Researcher: What are we starting from?

Modeller: A nanobody against a PadR family DNA-binding transcriptional regulator from Acidobacteriota.

Target: MSDEVKLSHTAAMILQAVNIGYLYGFSVMELTGLPSGTVYPALRRLERDGLIRSQWEKQSLADEELRPPRKYYKLTRTGERAIVVVLKRYPLLAKLTPASEESLSKELPA

Starting nanobody: EVQLVESGGGLVQAGGSLRLSCVASGITLGDGMMAWYRQPPGNERDWVATIFGSYTQYADSVKGRFTVSRDNAKNTLYLQMNSLEPEDTATYYCWDYRNRIWGQGTLVTVSS

The predicted pose of the binder on its target:
């Protein structure tokens, strides 16, 4: 019962941002309004705790956009289960709008 | 390819009912987390309802009037909309959290 993963409101917000398609640190910052000094340490902790994992973009995508490859994040299976708990505890996070179709089509699908 | 296709929208008088469908292809929905959003004309997409397993969640504006459900045999997510009001006029979209994909939308127009 009380052995479930517990996340601060800030960490829950960041995990939900990743869940709804904001896969880069900068896009999580834009969605949440949180500063980099909050977002990047939280992403690091979420990954350490097994709720997300990071991957690098394909080099071909970065070359097409004339920039270095970027690190992006995905939920693990444990992270997906944690989202259920997050939305029960913080119901207003369900109101955040997932990333646009154009943004999603440029990222690696599952 | 993974696709979500909404249907069931249309013109309805205030007080009426509609049932929207979102059929998935290329994946099995199962008990995964999915949601309905809507975009009123000239506005941003607003959350309507979420379903995950047996748990459901609704926006305050639709609570008691809308019901989200799914039929795994038909690989389909539903939104039953009752007591429709003109403020419910919007394009309705389904969203699949795991695959991070939107449907193309179905228009609902509620006339007074």
């Amino acid at each position: 019962m009380s052995d479930e993963v517990k996340l601060s409101h800030t960490a829950a917000m960041i995990l939900q941002a990743v869940n709804i398609g904001y896969l880069y640190g900068f896009s999580v910052m834009e969605l949440t309004g949180l500063p980099s000094g909050t977002v990047y340490p939280a992403l690091r902790r979420l990954e350490r705790d097994g709720l997300i994992r990071s991957q690098w973009e394909k080099q071909s995508l970065a070359d097409e956009e004339l920039r270095p490859p970027r690190k992006y994040y995905k939920l693990t299976r444990t992270g997906e289960r944690a989202i259920v708990v997050v939305l029960k505890r913080y119901p207003l996070l369900a109101k955040l709008t997932p990333a646009s179709e154009e943004s999603l089509s440029k990222e690696l699908p599952a | 390819e993974v696709q979500l296709v909404e249907s069931g929208g249309g013109l309805v008088q205030a007080g009426g009912s509609l049932r929207l469908s979102c059929v998935a292809s290329g994946i099995t929905l199962g008990d995964g987390m999915m949601a309905w959003y809507r975009q009123p004309p000239g506005n941003e997409r607003d959350w309507v309802a979420t379903i995950f397993g047996s748990y459901t969640q609704y926006a305050d504006s639709v609570k008691g009037r809308f019901t989200v459900s799914r039929d795994n045999a038909k690989n389909t997510l539903y939104l039953q909309m009752n007591s429709l009001e003109p403020e419910d006029t919007a394009t309705y979209y389904c969203w699949d959290y795991r695959n991070r994909i939107w449907g193309q939308g179905t228009l609902v127009t509620v006339s007074s």

Structures and binding changes alike are computational predictions, not observations. Numbering is sequential along each chain, not an antibody scheme.

The binder's CDR1 and CDR2 lie against the target helix bearing Ile83, Val84, Leu87 and Lys88. Its framework meets the stretch from target Ala94 to Glu101, while CDR3 reaches target Asn19, Ile20, Leu23 and Glu80.

Researcher: Is R98E, in CDR3, an upgrade?

Modeller: No, a large predicted downgrade. Binder Arg98 forms a salt bridge with target Glu80, though it sits near Arg77. The mutant has no reliable pose, plausibly because glutamate turns that attraction into repulsion.

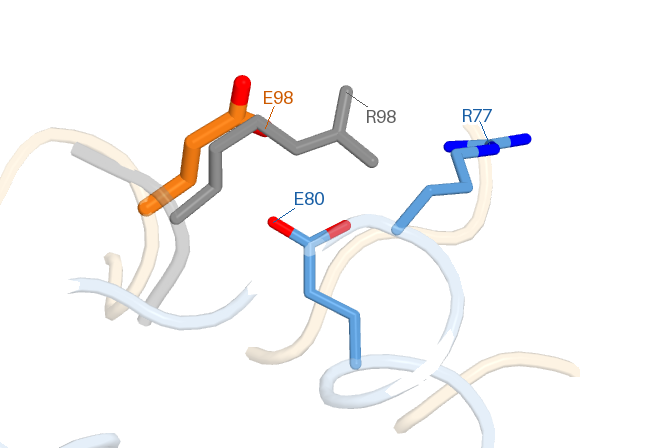
R98E by target Arg77 and Glu80, with the old side chain gray, the new orange and target residues blue. Dashes in these pictures mark polar contacts in a single prediction; the description keeps to bonds found in a majority of the models.

Researcher: Does F52A, in CDR2, raise, lower or preserve binding?

Modeller: It raises predicted binding and becomes the current lead. Phe52 rests on target Val84, whereas alanine only grazes it, and binder Gln57 gains contact with target Pro91. Removing the ring may let CDR2 settle better.

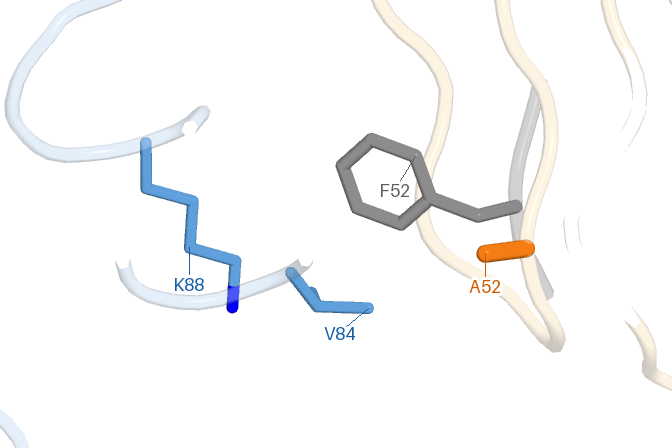
F52A by target Val84 and Lys88.

Researcher: What is the net effect of adding A52V+Q57E?

Modeller: A large predicted loss, with no dependable pose. In the current lead, Gln57 of CDR2 hydrogen-bonds to target Pro91's backbone. Glutamate cannot donate such a bond, but valine's extra bulk could also matter.

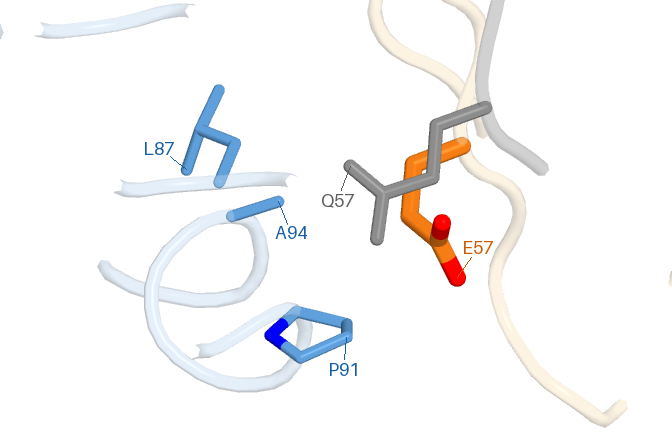
Q57E by target Leu87, Pro91 and Ala94.

Researcher: Does Y55I+Y97L+N99S help or hurt?

Modeller: It hurts badly in the prediction, leaving the placement uncertain. Two rings go at once: CDR2's Tyr55 from target Val84 and Lys88, and CDR3's Tyr97 from target Asn19 and Ile20. Binder Asn99 has no lasting contact. The blame cannot be divided.

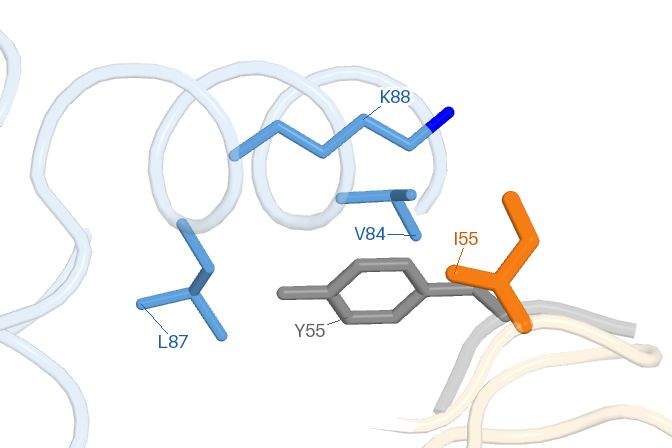
Y55I overlaid on the earlier pose, by target Val84, Leu87 and Lys88.

Researcher: True or false: with N99L alone, the nanobody binds less well than the current lead.

Modeller: True, far less well by prediction, and no clear pose emerges. Asn99 makes no persistent target contact, so the contacts don't explain this.

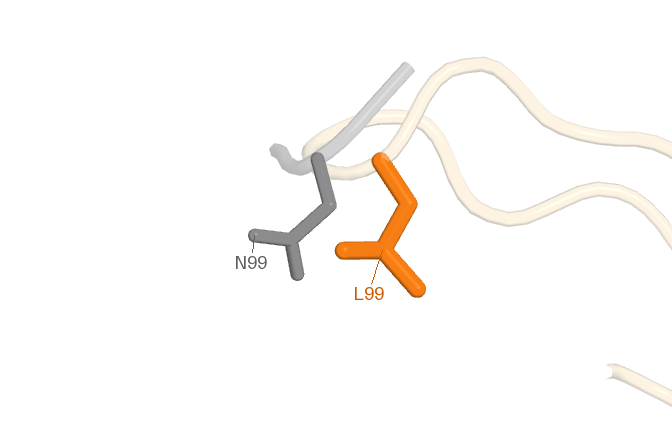
N99L, with no target residue close enough to draw.

Researcher: Is W95N+R98K an upgrade?

Modeller: No, a steep computed downgrade. CDR3's Trp95 lies against target Ile20, Pro98 and Leu104, while asparagine just brushes Pro98. The binder shifts, and its CDR1 residue Met33 leaves target Ile83 and Val84 for Gln16 and Ile20. Lys98 keeps the Glu80 salt bridge, so I suspect the missing tryptophan.

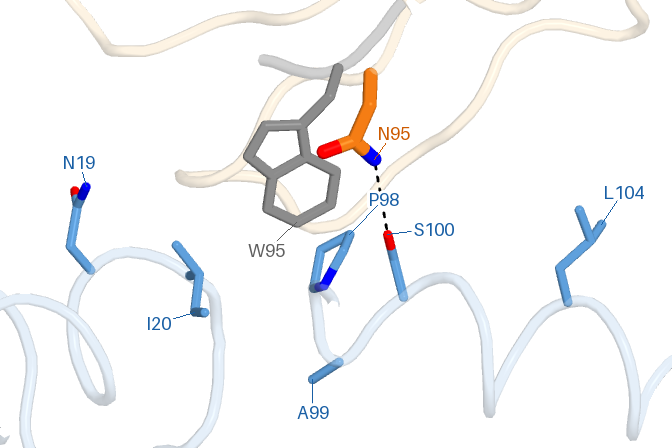
W95N by target Ile20, Pro98 and Leu104.

Researcher: Does Q57K+R98S+R100G raise, lower or preserve binding?

Modeller: It sharply lowers predicted binding, with no trustworthy pose. It removes the glutamine at target Pro91, the arginine paired with Glu80, and CDR3's Arg100, which lies on target Leu23. Any of these could contribute.

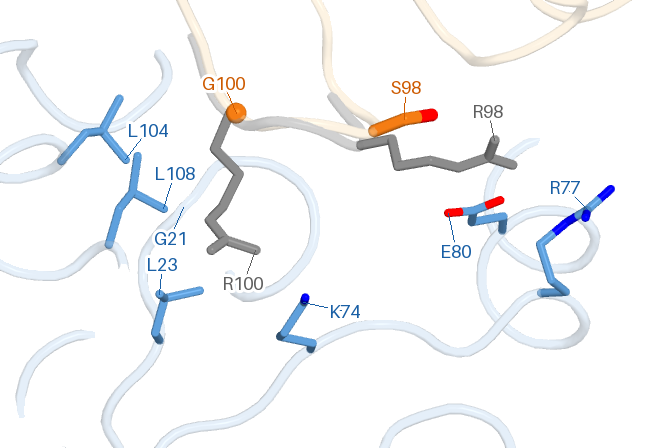
R100G+R98S overlaid on the earlier pose, by target Leu23, Arg77 and Glu80.

Researcher: What is the net effect of Y55M+R98L?

Modeller: A heavy predicted loss, without a settled pose. Methionine lacks the flat ring that covers target Val84 and Lys88, and leucine cannot pair with Glu80. Either might be responsible.

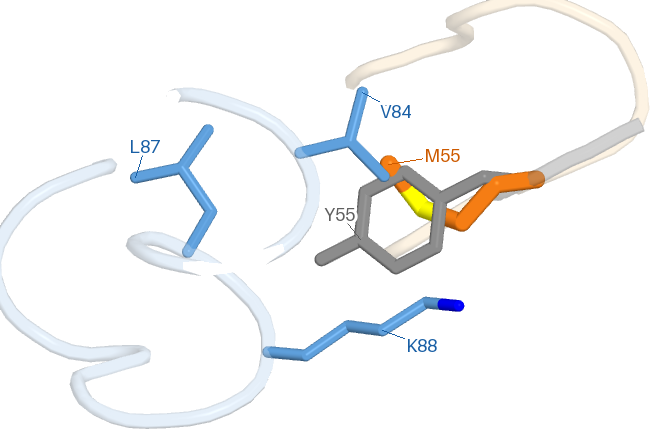
Y55M overlaid on the earlier pose, by target Val84, Leu87 and Lys88.

Researcher: Does N99F help or hurt?

Modeller: It hurts greatly in the model, and the pose is uncertain. As with leucine, no lost contact accounts for it. Perhaps bulky hydrophobic residues here disturb CDR3's shape.

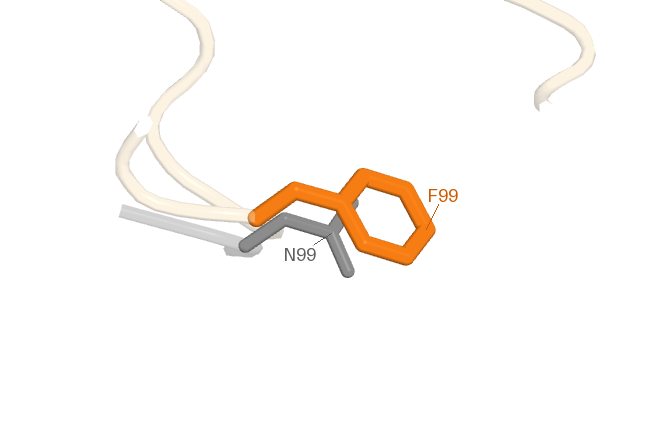
N99F, with no target residue within drawing range.

Researcher: True or false: L29I+A52E+Q57E weakens binding.

Modeller: True, severely, as predicted, with no convincing pose. CDR1's Leu29 has no regular target contact. The glutamates bring charge to positions facing the target's nonpolar Val84 and Pro91, which may be costly, though neither is isolated.

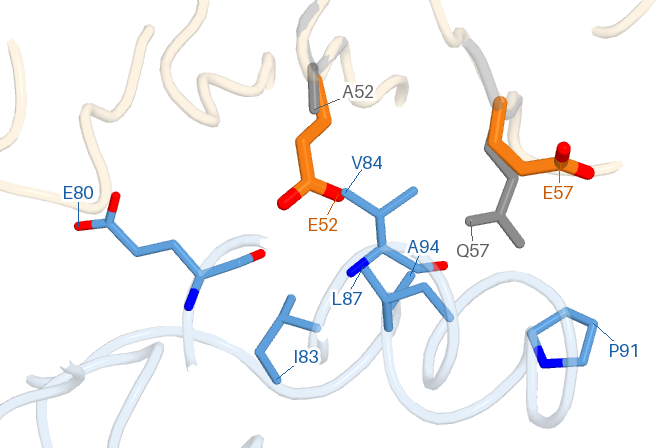
Q57E+A52E overlaid on the earlier pose, by target Val84, Leu87 and Pro91.

Researcher: Is Y55R+R100W an upgrade?

Modeller: No, a major predicted downgrade that lacks a reliable pose. Arginine at 55 could repel target Lys88. Tryptophan at 100 removes a positive charge near target Lys74 but may be too bulky beside Leu23.

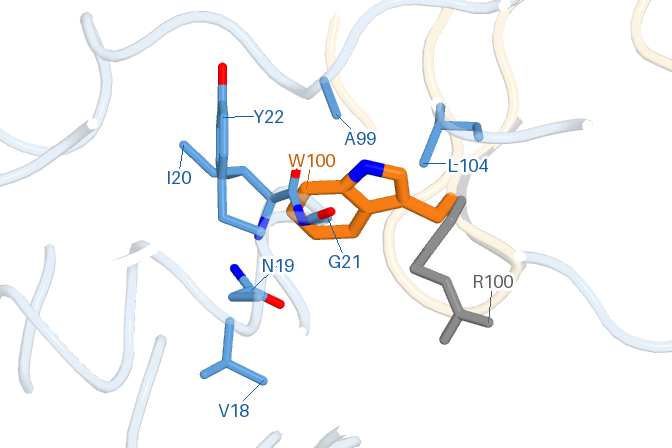
R100W overlaid on the earlier pose, by target Ile20, Gly21 and Leu104.

Researcher: Does A52V+Q57Y raise, lower or preserve binding?

Modeller: It lowers computed binding greatly. Val52 presses on target Val84, and Tyr57 lies on Leu87 and Lys88 instead of Pro91. Meanwhile binder Met33 loses target Val84, Trp95 loses Ile20, and framework Arg45 loses its backbone hydrogen bond to Thr97. The added bulk seems to cost contacts elsewhere.

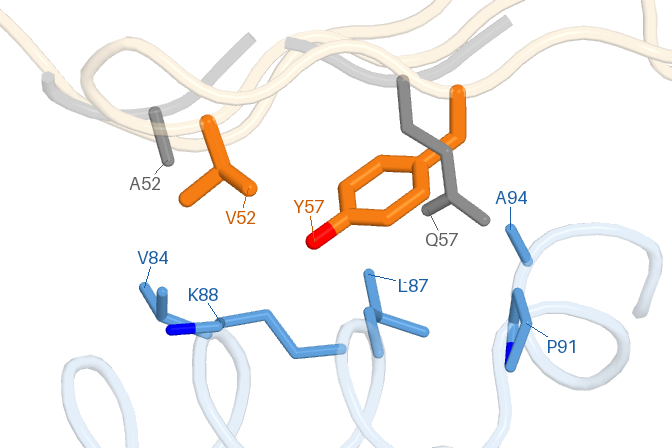
Q57Y+A52V by target Val84, Leu87, Lys88 and Pro91.

Researcher: What is the net effect of A52I+Q57E?

Modeller: A large modelled loss. Ile52 reaches target Val84, but Glu57 loses the hydrogen bond and hardly meets Pro91. The binder shifts, pulling its Met33 off target Val84 and Leu87. Positions 52 and 57 again change together, so their effects stay entangled.

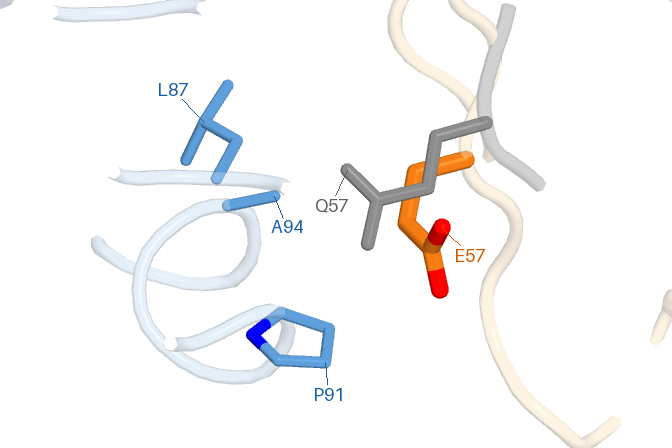
Q57E by target Leu87, Pro91 and Ala94.

Researcher: Does Y55H help or hurt?

Modeller: It hurts predicted binding badly, and no firm pose remains. Histidine's smaller, more polar ring probably covers target Val84 and the hydrocarbon stem of Lys88 less well than tyrosine.

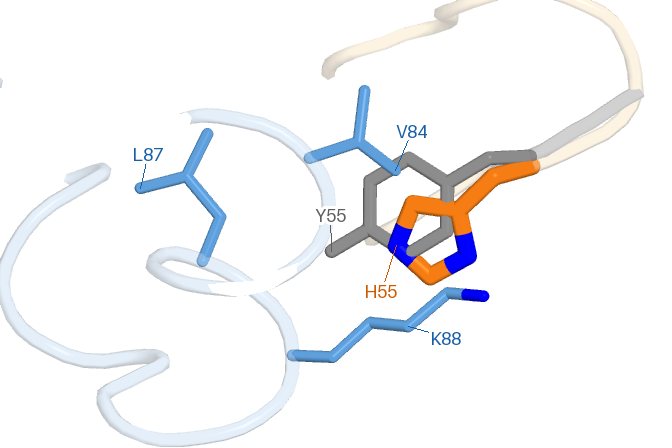
Y55H by target Val84, Leu87 and Lys88.

Researcher: True or false: Y55F+Q57L weakens binding.

Modeller: False; it is predicted to bind better and becomes the current lead, retaining Ala52. Phe55 keeps target Val84 and Lys88 and adds Leu87. Leu57 gives up the hydrogen bond but stays against Pro91. Both suit a nonpolar surface, though neither can take sole credit.

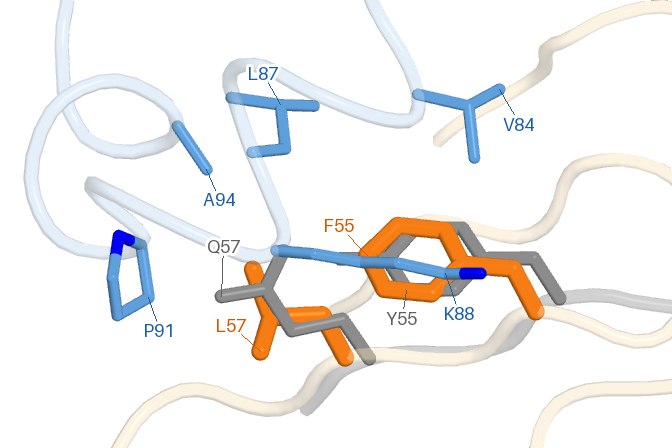
Y55F+Q57L by target Val84, Leu87, Lys88 and Pro91.

Researcher: Is F55Y+Y97I+R100I an upgrade?

Modeller: No, a large predicted downgrade, with no dependable placement. It restores the hydroxyl at 55 and replaces Tyr97, on target Asn19 and Ile20, and Arg100, now on target Leu23, Leu104 and Leu108. Isoleucines, which branch close to the backbone, may fit CDR3 poorly.

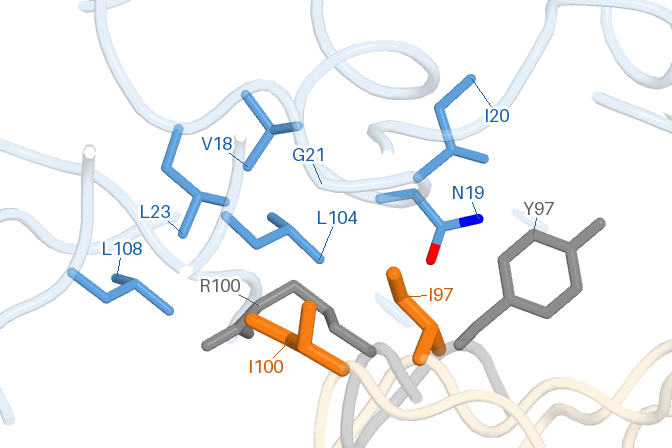
R100I+Y97I by target Asn19, Ile20, Leu23 and Leu104.

Researcher: Does F55S raise, lower or preserve binding?

Modeller: It lowers it steeply in the prediction. Serine hydrogen-bonds to target Lys88 but forfeits the ring's packing on Val84, Leu87 and Lys88, and binder Leu57 slips from target Pro91 to Leu87. A hydrogen bond apparently cannot replace that coverage.

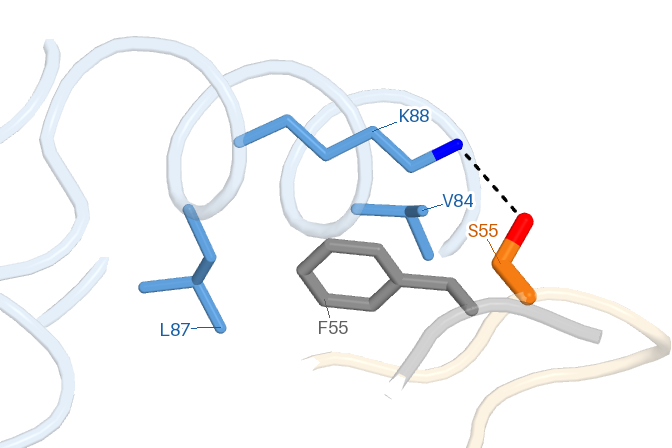
F55S by target Val84, Leu87 and Lys88.

Researcher: What is the net effect of F55Y+Y97Q+R100L?

Modeller: A predicted gain, making it the current lead. Gln97 gives up target Ile20 but hydrogen-bonds to both the backbone and side chain of Asn19. Leu100 nestles against target Gly21, Leu23 and Leu104, no longer reaching Leu108. Tyr55 keeps Val84 and Lys88 but loses Leu87. The mutant with two isoleucines also has Tyr55, so the contrast between them comes from 97, 100 or both.

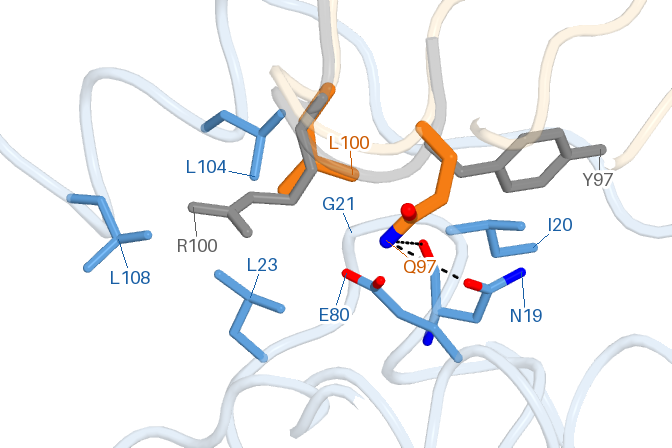
R100L+Y97Q by target Asn19, Gly21, Leu23 and Leu104.

Researcher: Which design is best overall?

Modeller: That one, which carries F52A+Q57L+Y97Q+R100L relative to the start. It has a confidently modelled interface and is predicted to bind far better.

Final nanobody: EVQLVESGGGLVQAGGSLRLSCVASGITLGDGMMAWYRQPPGNERDWVATIAGSYTLYADSVKGRFTVSRDNAKNTLYLQMNSLEPEDTATYYCWDQRNLIWGQGTLVTVSS

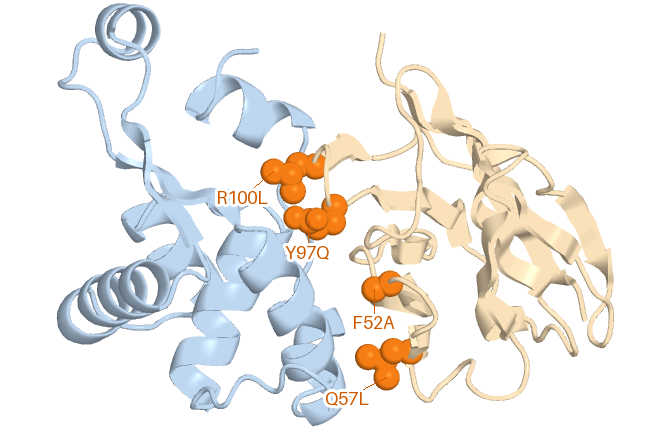
The final complex, with the target pale blue, the binder pale orange and side chains that differ from the start as orange spheres.

Researcher: What does this target want from a binder?

Modeller: Along the target's Val84 to Pro91 surface, the predictions favor a small alanine at binder position 52, tyrosine or phenylalanine at 55, and leucine at 57. In CDR3 they favor Trp95 against target Ile20 and Pro98, a positive charge at 98 for Glu80, glutamine at 97 to bond with Asn19, and leucine at 100 for Leu23 and Leu104. The choices at 57, 97 and 100 are supported only in combinations.

Binder Met33 on target Ile83 and Leu87, and framework Tyr37, Trp47 and Trp102 along target Ala94 to Ala99, complete the interface, though none is varied.

The predictions argue against glutamate at binder position 98, histidine or serine at 55, and bulky hydrophobic residues at 99. They also disfavor enlarging 52 while putting glutamate or tyrosine at 57.